Substitutions in a minibinder against a Chloroflexota nitroreductase

The target is a nitroreductase from unclassified Chloroflexota, possibly a single domain of the protein.

Target sequence: MEDELVASGRFVRIEARGERTGLARRVTVGFVEDDEGPPGALLVAAGSSDTAWARNLVADPACRVRIGDRSFDAVAEPLEPAEHARAIRGLILRYGTPAEGLGHGPSFRLRPVAESTR

Starting binder sequence: SKFSEFKKEVESRGAKKAEEVFDILIKYSKSKKEGEKLVEELRKKGEGLSEKEMILNVFITAIIYFN

Structure prediction before any mutation:
Amino acid sequence: MEDELVASGRFVRIEARGERTGLARRVTVGFVEDDEGPPGALLVAAGSSDTAWARNLVADPACRVRIGDRSFDAVAEPLEPAEHARAIRGLILRYGTPAEGLGHGPSFRLRPVAESTR
Amino acid sequence: SKFSEFKKEVESRGAKKAEEVFDILIKYSKSKKEGEKLVEELRKKGEGLSEKEMILNVFITAIIYFN
């Protein structure tokens, strides 16, 4: 189910280094496009204040993002309060989820990084 | 994670009806009151949907809330 949601572009997969282990950790989360950010940037939010993937991104913001046929490297940037509110509203609208209880977890911009040059 | 626990329980019960999956969603919600409110909204949203479509909507909500 999750693999199909990522392959169809409905959800994003984030791969990041585990905070304690250093091993790759994967999670599937909702997203919205960041129309106010750099091209290709996505906004994501944790469902609760104590989620492992959010802690991993705080510890090491480098991640790899997969959505549909596209994969890219990104840097996770914590959202400012106004950006967070916009992201939560966007998630509610995109997925049709109830608003009750959302918005209590950390949120990030996943900013695509350019291919490394010398 | 709560989503992983939710998913495992749905699979272990062999849940095939939306009502069974709703009960599990409530179990993993922050409180029974919040879970029941989520289920009420999901029932309203899902009027006229098939069992499979309703269950998909529950999984989408669980990803958003528990991941």
């Amino acid at each position: 189910m999750e693999d199909e949601l990522v392959a169809s572009g409905r959800f994003v997969r984030i791969e990041a280094r585990g905070e304690r282990t250093g091993l790759a950790r994967r999670v599937t989360v909702g997203f919205v496009e960041d129309d106010e950010g750099p091209p290709g940037a996505l906004l994501v939010a944790a469902g609760s204040s104590d989620t492992a993937w959010a802690r991993n991104l705080v510890a090491d913001p480098a991640c790899r993002v997969r959505i549909g046929d596209r994969s890219f490297d990104a840097v996770a940037e914590p959202l400012e309060p106004a950006e967070h509110a916009r992201a939560i509203r966007g998630l509610i609208l995109r997925y049709g989820t109830p608003a009750e209880g959302l918005g209590h977890g950390p949120s990030f911009r996943l900013r695509p990084v350019a291919e490394s040059t010398r | 994670s709560k989503f992983s626990e939710f998913k495992k329980e749905v699979e272990s019960r062999g849940a095939k009806k939306a009502e069974e999956v709703f009960d599990i969603l409530i179990k993993y919600s922050k409180s029974k009151k919040e879970g029941e409110k989520l289920v009420e909204e999901l029932r309203k949203k899902g009027e006229g949907l098939s069992e499979k479509e309703m269950i998909l909507n529950v999984f989408i909500t669980a990803i958003i809330y528990f991941n």

All structures and outcomes here came from computational prediction rather than measurement, and real binding may differ.

The first design changed the binder's Ala15 to Val, at a loop position with no steady contact with the target. Predicted affinity stayed about level, and the starting sequence remained the reference for comparison. Valine made no lasting contact either, so the extra bulk probably had nothing on the target to act on.

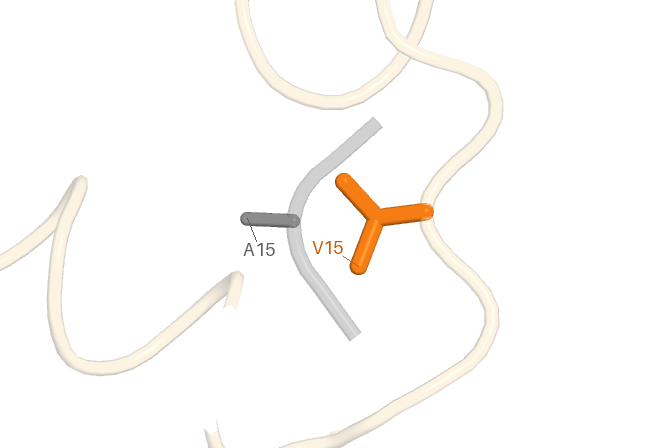
Ala15 to Val, with no target residue near enough to draw; close-ups show old side chains in gray, new ones in orange and target residues in blue. Here and below, any dashes link polar atoms that lie close in one sampled model; the text counts only contacts that most of the models share.

The next design combined Glu5 to Leu in the binder's first helix with Glu41 to Asp in its third. Glu5 had no steady target contact, while Glu41 rested against the target's Pro98. Predicted affinity rose, and this design became the reference. Leu5 stayed clear of the target, but Asp41 packed against the target's Thr97 and hydrogen-bonded to it. Aspartate is one carbon shorter than glutamate and may have fitted this spot better, although the pairing left each substitution's share unknown.

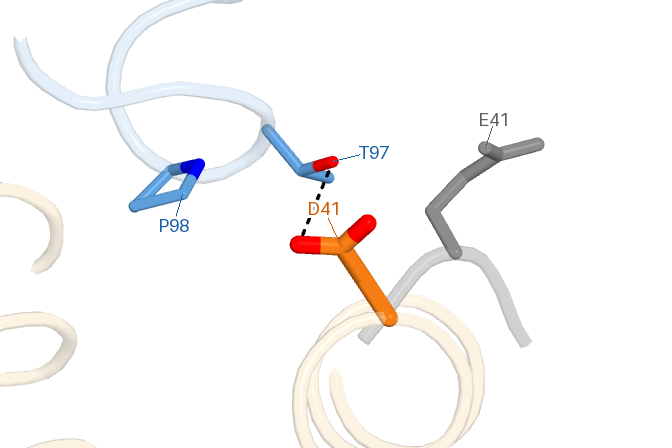
Glu41 to Asp, with the target's Thr97 and Pro98.

In the binder's fourth helix, Ile63 to Leu was paired with Ile64 to Gln. Ile63 lay against the target's Phe11 and Thr28, and Ile64 against its Phe11, Tyr95, Pro98 and Ala99. Predicted affinity fell sharply, and both substitutions were discarded. The model could no longer place the binder with confidence. A polar amide is costly to bury among largely nonpolar groups, which made Gln64 a plausible culprit, but Leu63 could also have contributed.

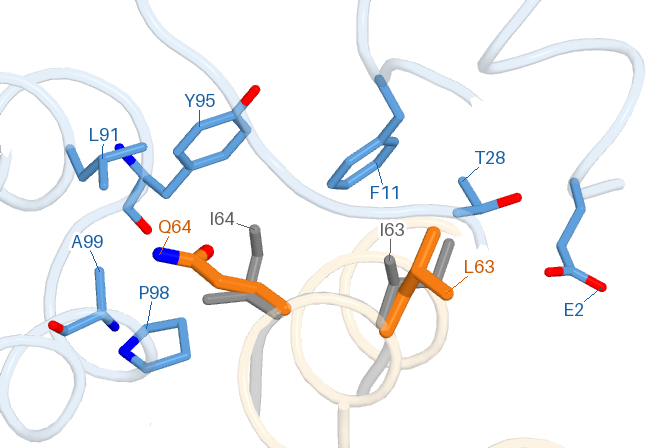
Ile64 to Gln and Ile63 to Leu, laid onto the earlier pose, with the target's Glu2, Phe11, Thr28, Tyr95 and Pro98 among the residues drawn.

Leu38 to Ile altered a third-helix residue that sat against the target's Thr97 and Pro98. The result was a fall in predicted affinity, so leucine was kept. Ile38 held no steady contact, and the salt bridge from the binder's Lys37 to the target's Glu100 disappeared too. Isoleucine branches closer to the backbone than leucine does, and its shape probably reached this target helix less well.

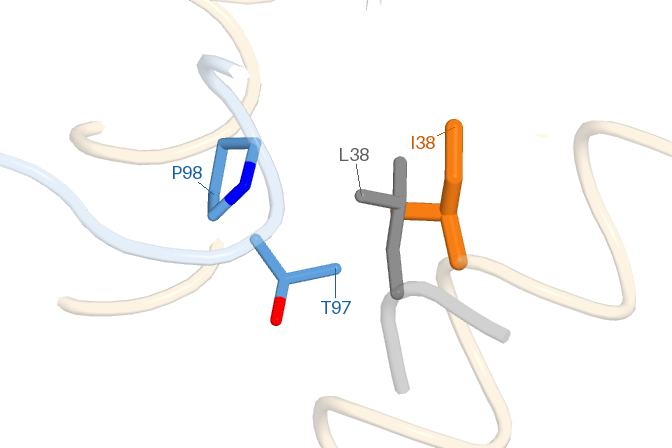
Leu38 to Ile, with the target's Thr97 and Pro98.

Ile63 to Leu was then made alone, at the binder position touching the target's Phe11 and Thr28. Predicted affinity fell, though less than with the earlier pair, and Ile63 stayed. Leucine kept both partners and also reached the target's Glu2, so lost contacts did not explain the decline; the exact shape may have mattered. The comparison also suggested that Gln64 had added damage of its own.

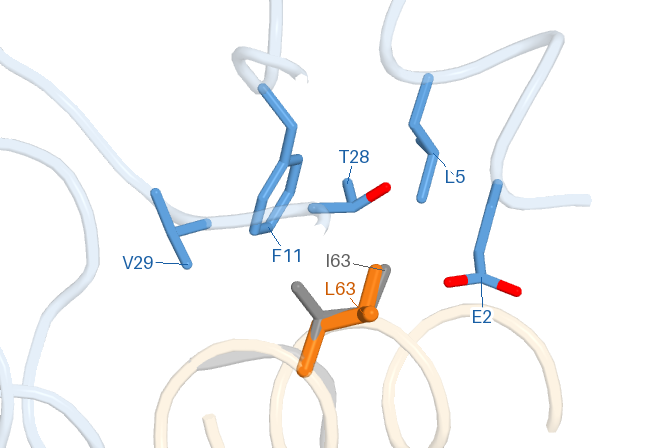
Ile63 to Leu, with the target's Glu2, Leu5, Phe11, Thr28 and Val29.

Lys45 to Glu reversed the charge of a third-helix residue that only grazed the target's Gly96 and Thr97. A steep fall in predicted affinity followed, and the lysine was retained. No reliable binding arrangement emerged. Such light contact hardly accounted for so large an effect, but a negative charge may have been unwelcome near the target's backbone carbonyls or the binder's own Asp41.

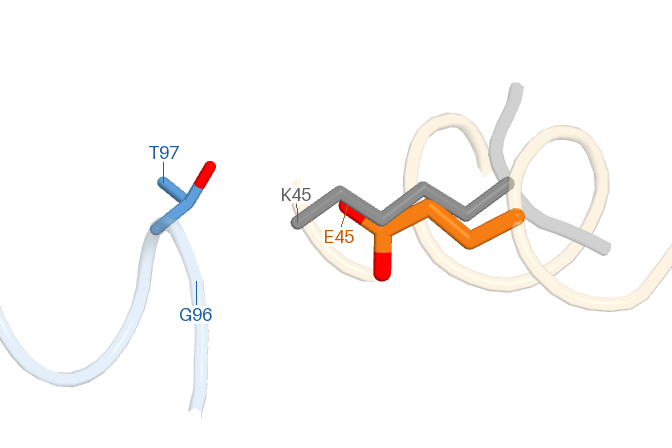
Lys45 to Glu, with the target's Gly96 and Thr97.

Asp41 to Val replaced the binder side chain that touched and hydrogen-bonded to the target's Thr97. Predicted affinity hardly moved, and the reference kept Asp41. Valine leaned on the target's Pro98 instead. The hydrogen bond therefore seemed dispensable when another short side chain could offer nonpolar contact in its place.

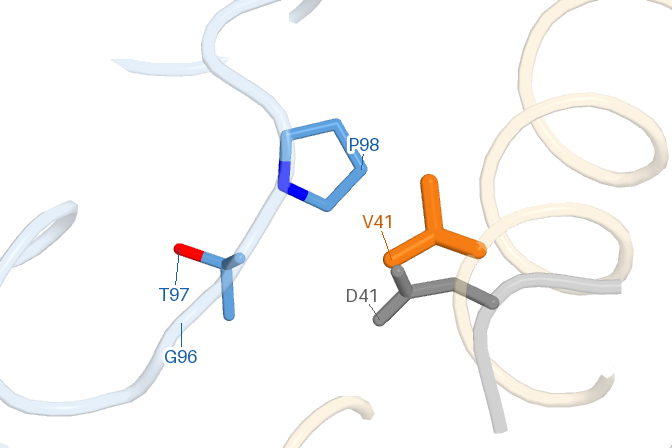
Asp41 to Val, with the target's Gly96, Thr97 and Pro98.

Tyr65 to Phe removed the hydroxyl from a fourth-helix residue that just brushed the target's Pro98. This design was set aside after predicted affinity fell. Phe65 settled against Pro98, and the binder's Leu56 gained contact with the target's Leu5. However, the binder's Lys37 lost its salt bridge to Glu100, Leu38 left Pro98, and Asp41 stopped packing against Thr97. A local gain had apparently come at the expense of the third helix's hold on the target.

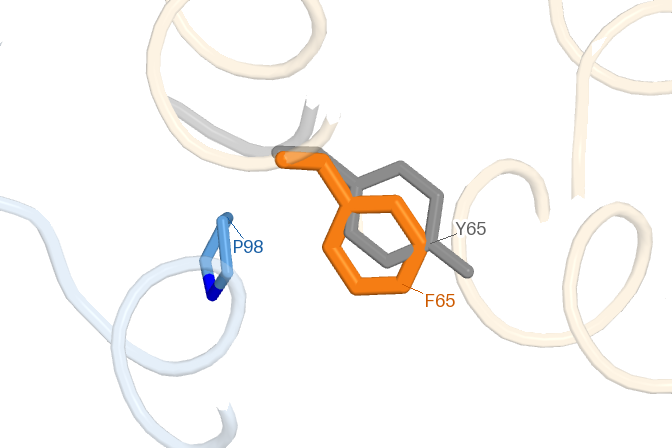
Tyr65 to Phe, with the target's Pro98.

Thr61 to Tyr put a large aromatic side chain into the fourth helix, where threonine touched the target's Pro98. Predicted affinity rose substantially, making this the new reference. Tyrosine had the same partner, while the binder's Asp41 ceased to pack against the target's Thr97. Aromatic rings often stack well on proline, so broader coverage of Pro98 was a likely reason, though the contacts alone did not show it.

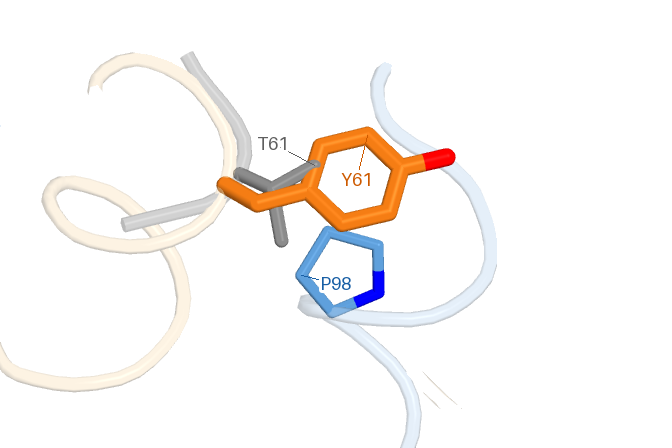
Thr61 to Tyr, with the target's Pro98.

Phe59 to Met and Tyr61 to Phe came together in the fourth helix, where the old residues lay against the target's Met1 and Pro98, respectively. Predicted affinity fell a long way, and neither was adopted. Both new residues kept those partners, but the binder's Lys37 and Leu38 came away from the target's Thr97, and the salt bridge to its Glu100 broke. Losing the ring at position 59, the hydroxyl at 61, or both may have shifted how the binder sat.

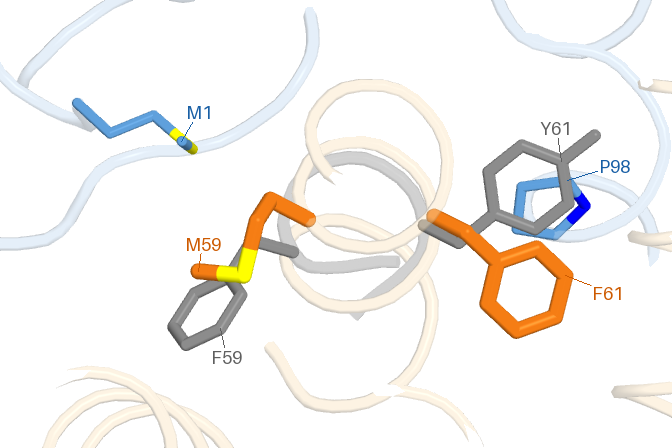
Tyr61 to Phe and Phe59 to Met, with the target's Met1 and Pro98.

Phe66 to Met, near the end of the fourth helix, replaced a residue with no steady target contact. There was a rise in predicted affinity, and Met66 joined the reference. Methionine had no lasting contact either. Elsewhere, the binder's Asp41 packed against the target's Thr97 again, while a backbone hydrogen bond between the binder's Asn67 and the target's Trp53 was lost. The benefit was presumably indirect, perhaps from a flexible side chain letting the binder's helices settle differently.

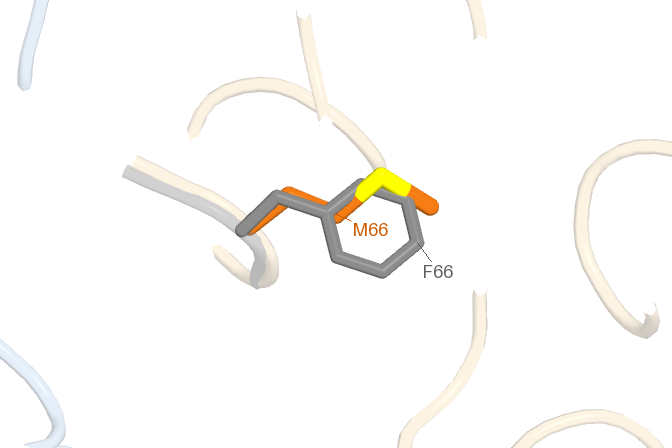
Phe66 to Met, with no target residue close enough to draw.

Tyr65 to Val put a small, branched side chain where the binder's tyrosine skimmed the target's Pro98. Predicted affinity fell, leaving the reference unchanged. Valine packed against Pro98, and the binder's Ile55 reached the target's Met1. Yet the binder's Lys37 lost its salt bridge to Glu100, and both Leu38's packing and Asp41's hydrogen bond with Thr97 vanished. Since phenylalanine had caused similar losses, tyrosine may have helped keep the third helix aligned with the target.

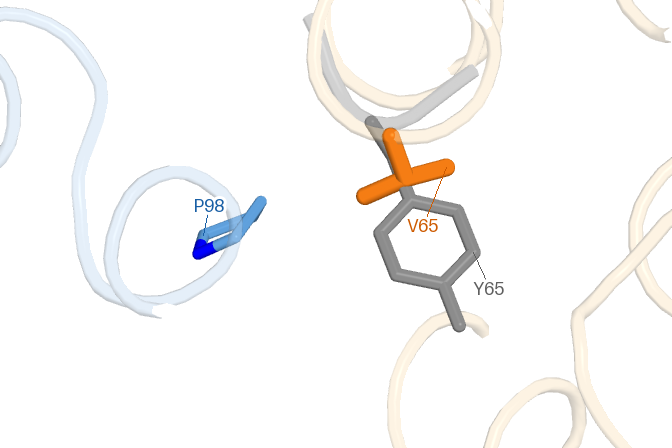
Tyr65 to Val, with the target's Pro98.

Another design joined Phe3 to Tyr with Tyr61 to His. The binder's Phe3, in the first helix, rested on the target's Glu2, and Tyr61 on its Pro98. Predicted affinity fell heavily, and the pair was dropped. The binder's placement became uncertain, so no new contacts could be trusted. The smaller, more polar histidine may have covered the proline poorly, but the added hydroxyl at position 3 could not be ruled out.

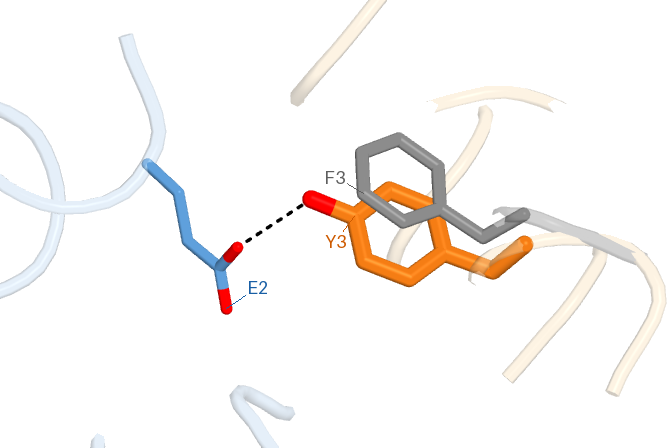
Phe3 to Tyr, with the target's Glu2.

Asp41 to Glu restored the starting residue where the binder's aspartate packed against and hydrogen-bonded to the target's Thr97. The fall in predicted affinity was large, so Asp41 remained. Glutamate made no steady contact in this background. With the charge unchanged and valine tolerated earlier, length was the likely problem. This also supported a role for Asp41 in the earlier gain alongside Leu5.

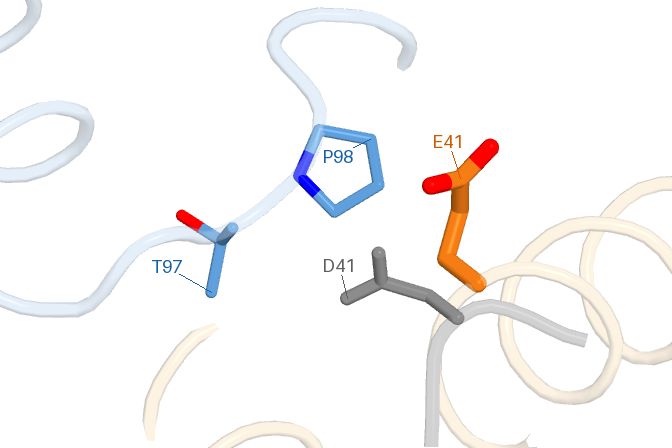
Asp41 to Glu, with the target's Thr97 and Pro98.

Lys37 to Ile exchanged the third-helix residue that formed a salt bridge with the target's Glu100. Predicted affinity fell, and lysine kept its place. Isoleucine made only glancing contact with the target's Thr97. Being shorter and uncharged, it could not pair with the glutamate, which probably explained the loss.

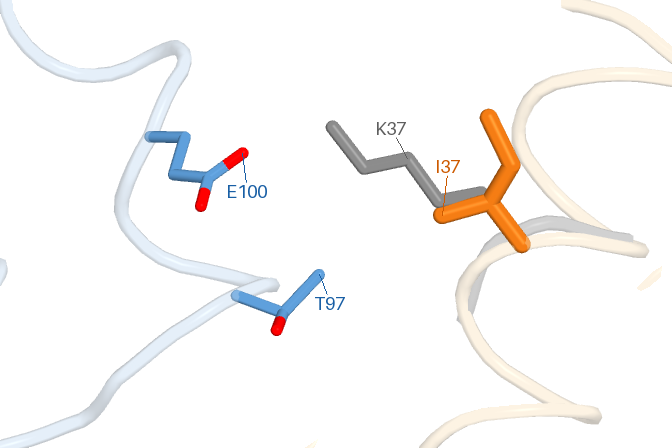
Lys37 to Ile, with the target's Thr97 and Glu100.

Phe3 to Leu took away the binder's ring lying against the target's Glu2. With predicted affinity falling, the substitution was not carried forward. Leucine scarcely reached Glu2, and the binder's Asn67 lost contact with the target's Val27, although Tyr65 moved onto the target's Pro98. The broader ring probably covered the nonpolar stem of the glutamate better.

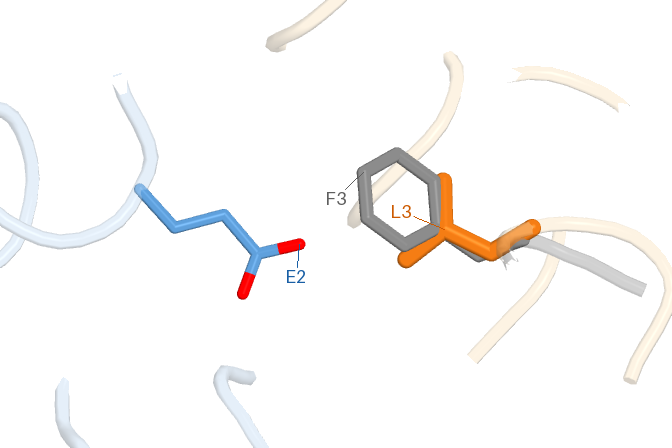
Phe3 to Leu, with the target's Glu2.

Leu56 to Tyr enlarged a fourth-helix residue that touched the target's Met1. Predicted affinity was essentially unchanged, and the reference kept leucine. Tyrosine held on to Met1 and also reached the target's Leu5. There seemed to be room for a ring here, but the extra contact brought no clear benefit.

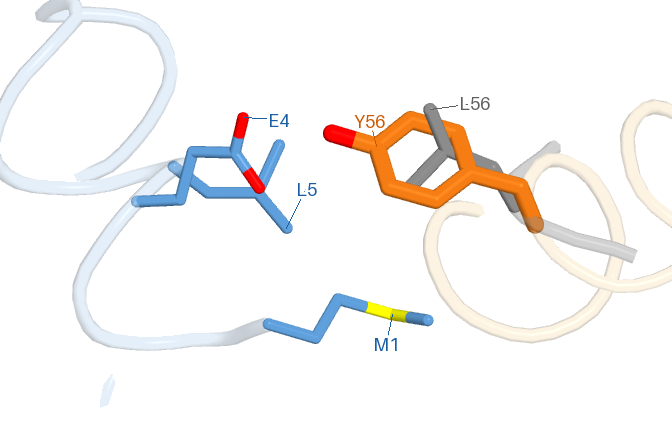
Leu56 to Tyr, with the target's Met1, Glu4 and Leu5.

Ile60 to Trp introduced a bulky side chain where the binder's fourth helix met the target's Leu5, Arg10 and Phe11. Predicted affinity fell markedly, and isoleucine was retained. Tryptophan kept Arg10 and Phe11 but traded Leu5 for Tyr95. The binder's Ile55 gained the target's Met1 and Asn67 regained its backbone hydrogen bond with Trp53, while Asp41 stopped packing against Thr97. These scattered changes suggested that the binder had shifted to accommodate an oversized ring.

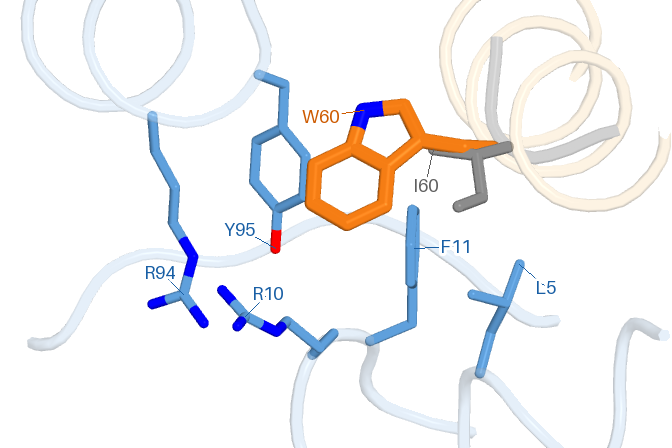
Ile60 to Trp, with the target's Leu5, Arg10, Phe11, Arg94 and Tyr95.

Ile63 to Trp placed the same side chain at the binder position facing the target's Phe11 and Thr28. It brought a severe fall in predicted affinity and was rejected. The model found no convincing way to seat the binder. Given that even leucine had fared worse than isoleucine, this site probably required a close fit that left no space for tryptophan.

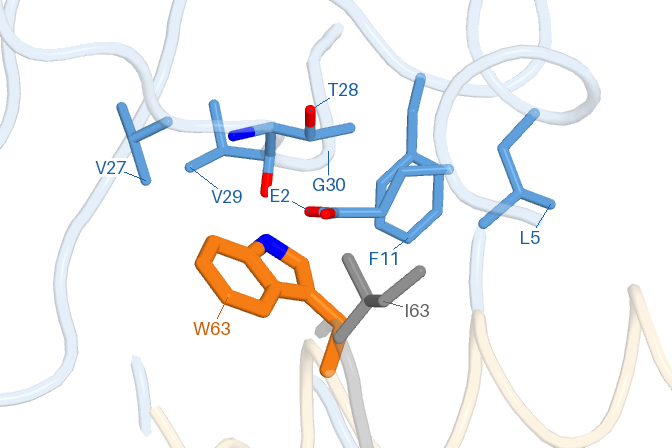
Ile63 to Trp, with the target's Phe11, Val27, Thr28 and Val29 among the residues drawn.

The best design overall carried Glu5 to Leu, Glu41 to Asp, Thr61 to Tyr and Phe66 to Met. Its predicted affinity was far above that of the starting binder, and its interface was modelled with confidence.

Final binder sequence: SKFSLFKKEVESRGAKKAEEVFDILIKYSKSKKEGEKLVEDLRKKGEGLSEKEMILNVFIYAIIYMN

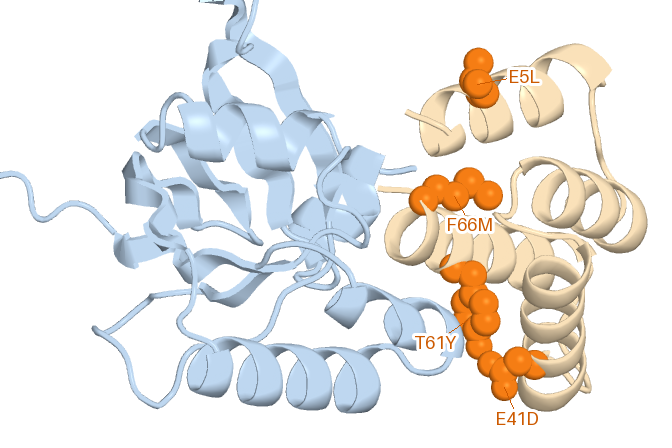
The final complex, with the target in pale blue, the binder in pale orange and side chains that differ from the start as orange spheres.

The predictions favored a binder whose fourth helix fitted closely around the target's Phe11, using isoleucines at positions 60, 63 and 64. Tryptophan at 60 or 63 and leucine at 63 were disfavored, as probably was polar glutamine at 64. Against the target's Pro98, tyrosine at binder position 61 gave the largest single gain. Tyr65 and Met66 were also preferred, despite touching the target little or not at all.

Along the target's Thr97 to Glu100, the predictions favored the binder's Lys37 for its salt bridge, Leu38 for its shape, and a short residue at 41, either aspartate or valine. Glutamate at 41 or 45 was best avoided. At the target's N-terminus, Phe3 was preferred to leucine against Glu2, while position 56 accepted leucine or tyrosine against Met1. The binder's Phe59 on Met1, Lys7 paired with Glu2, and Asn67 bonded to the Thr28 backbone completed the interface, though none was tested alone.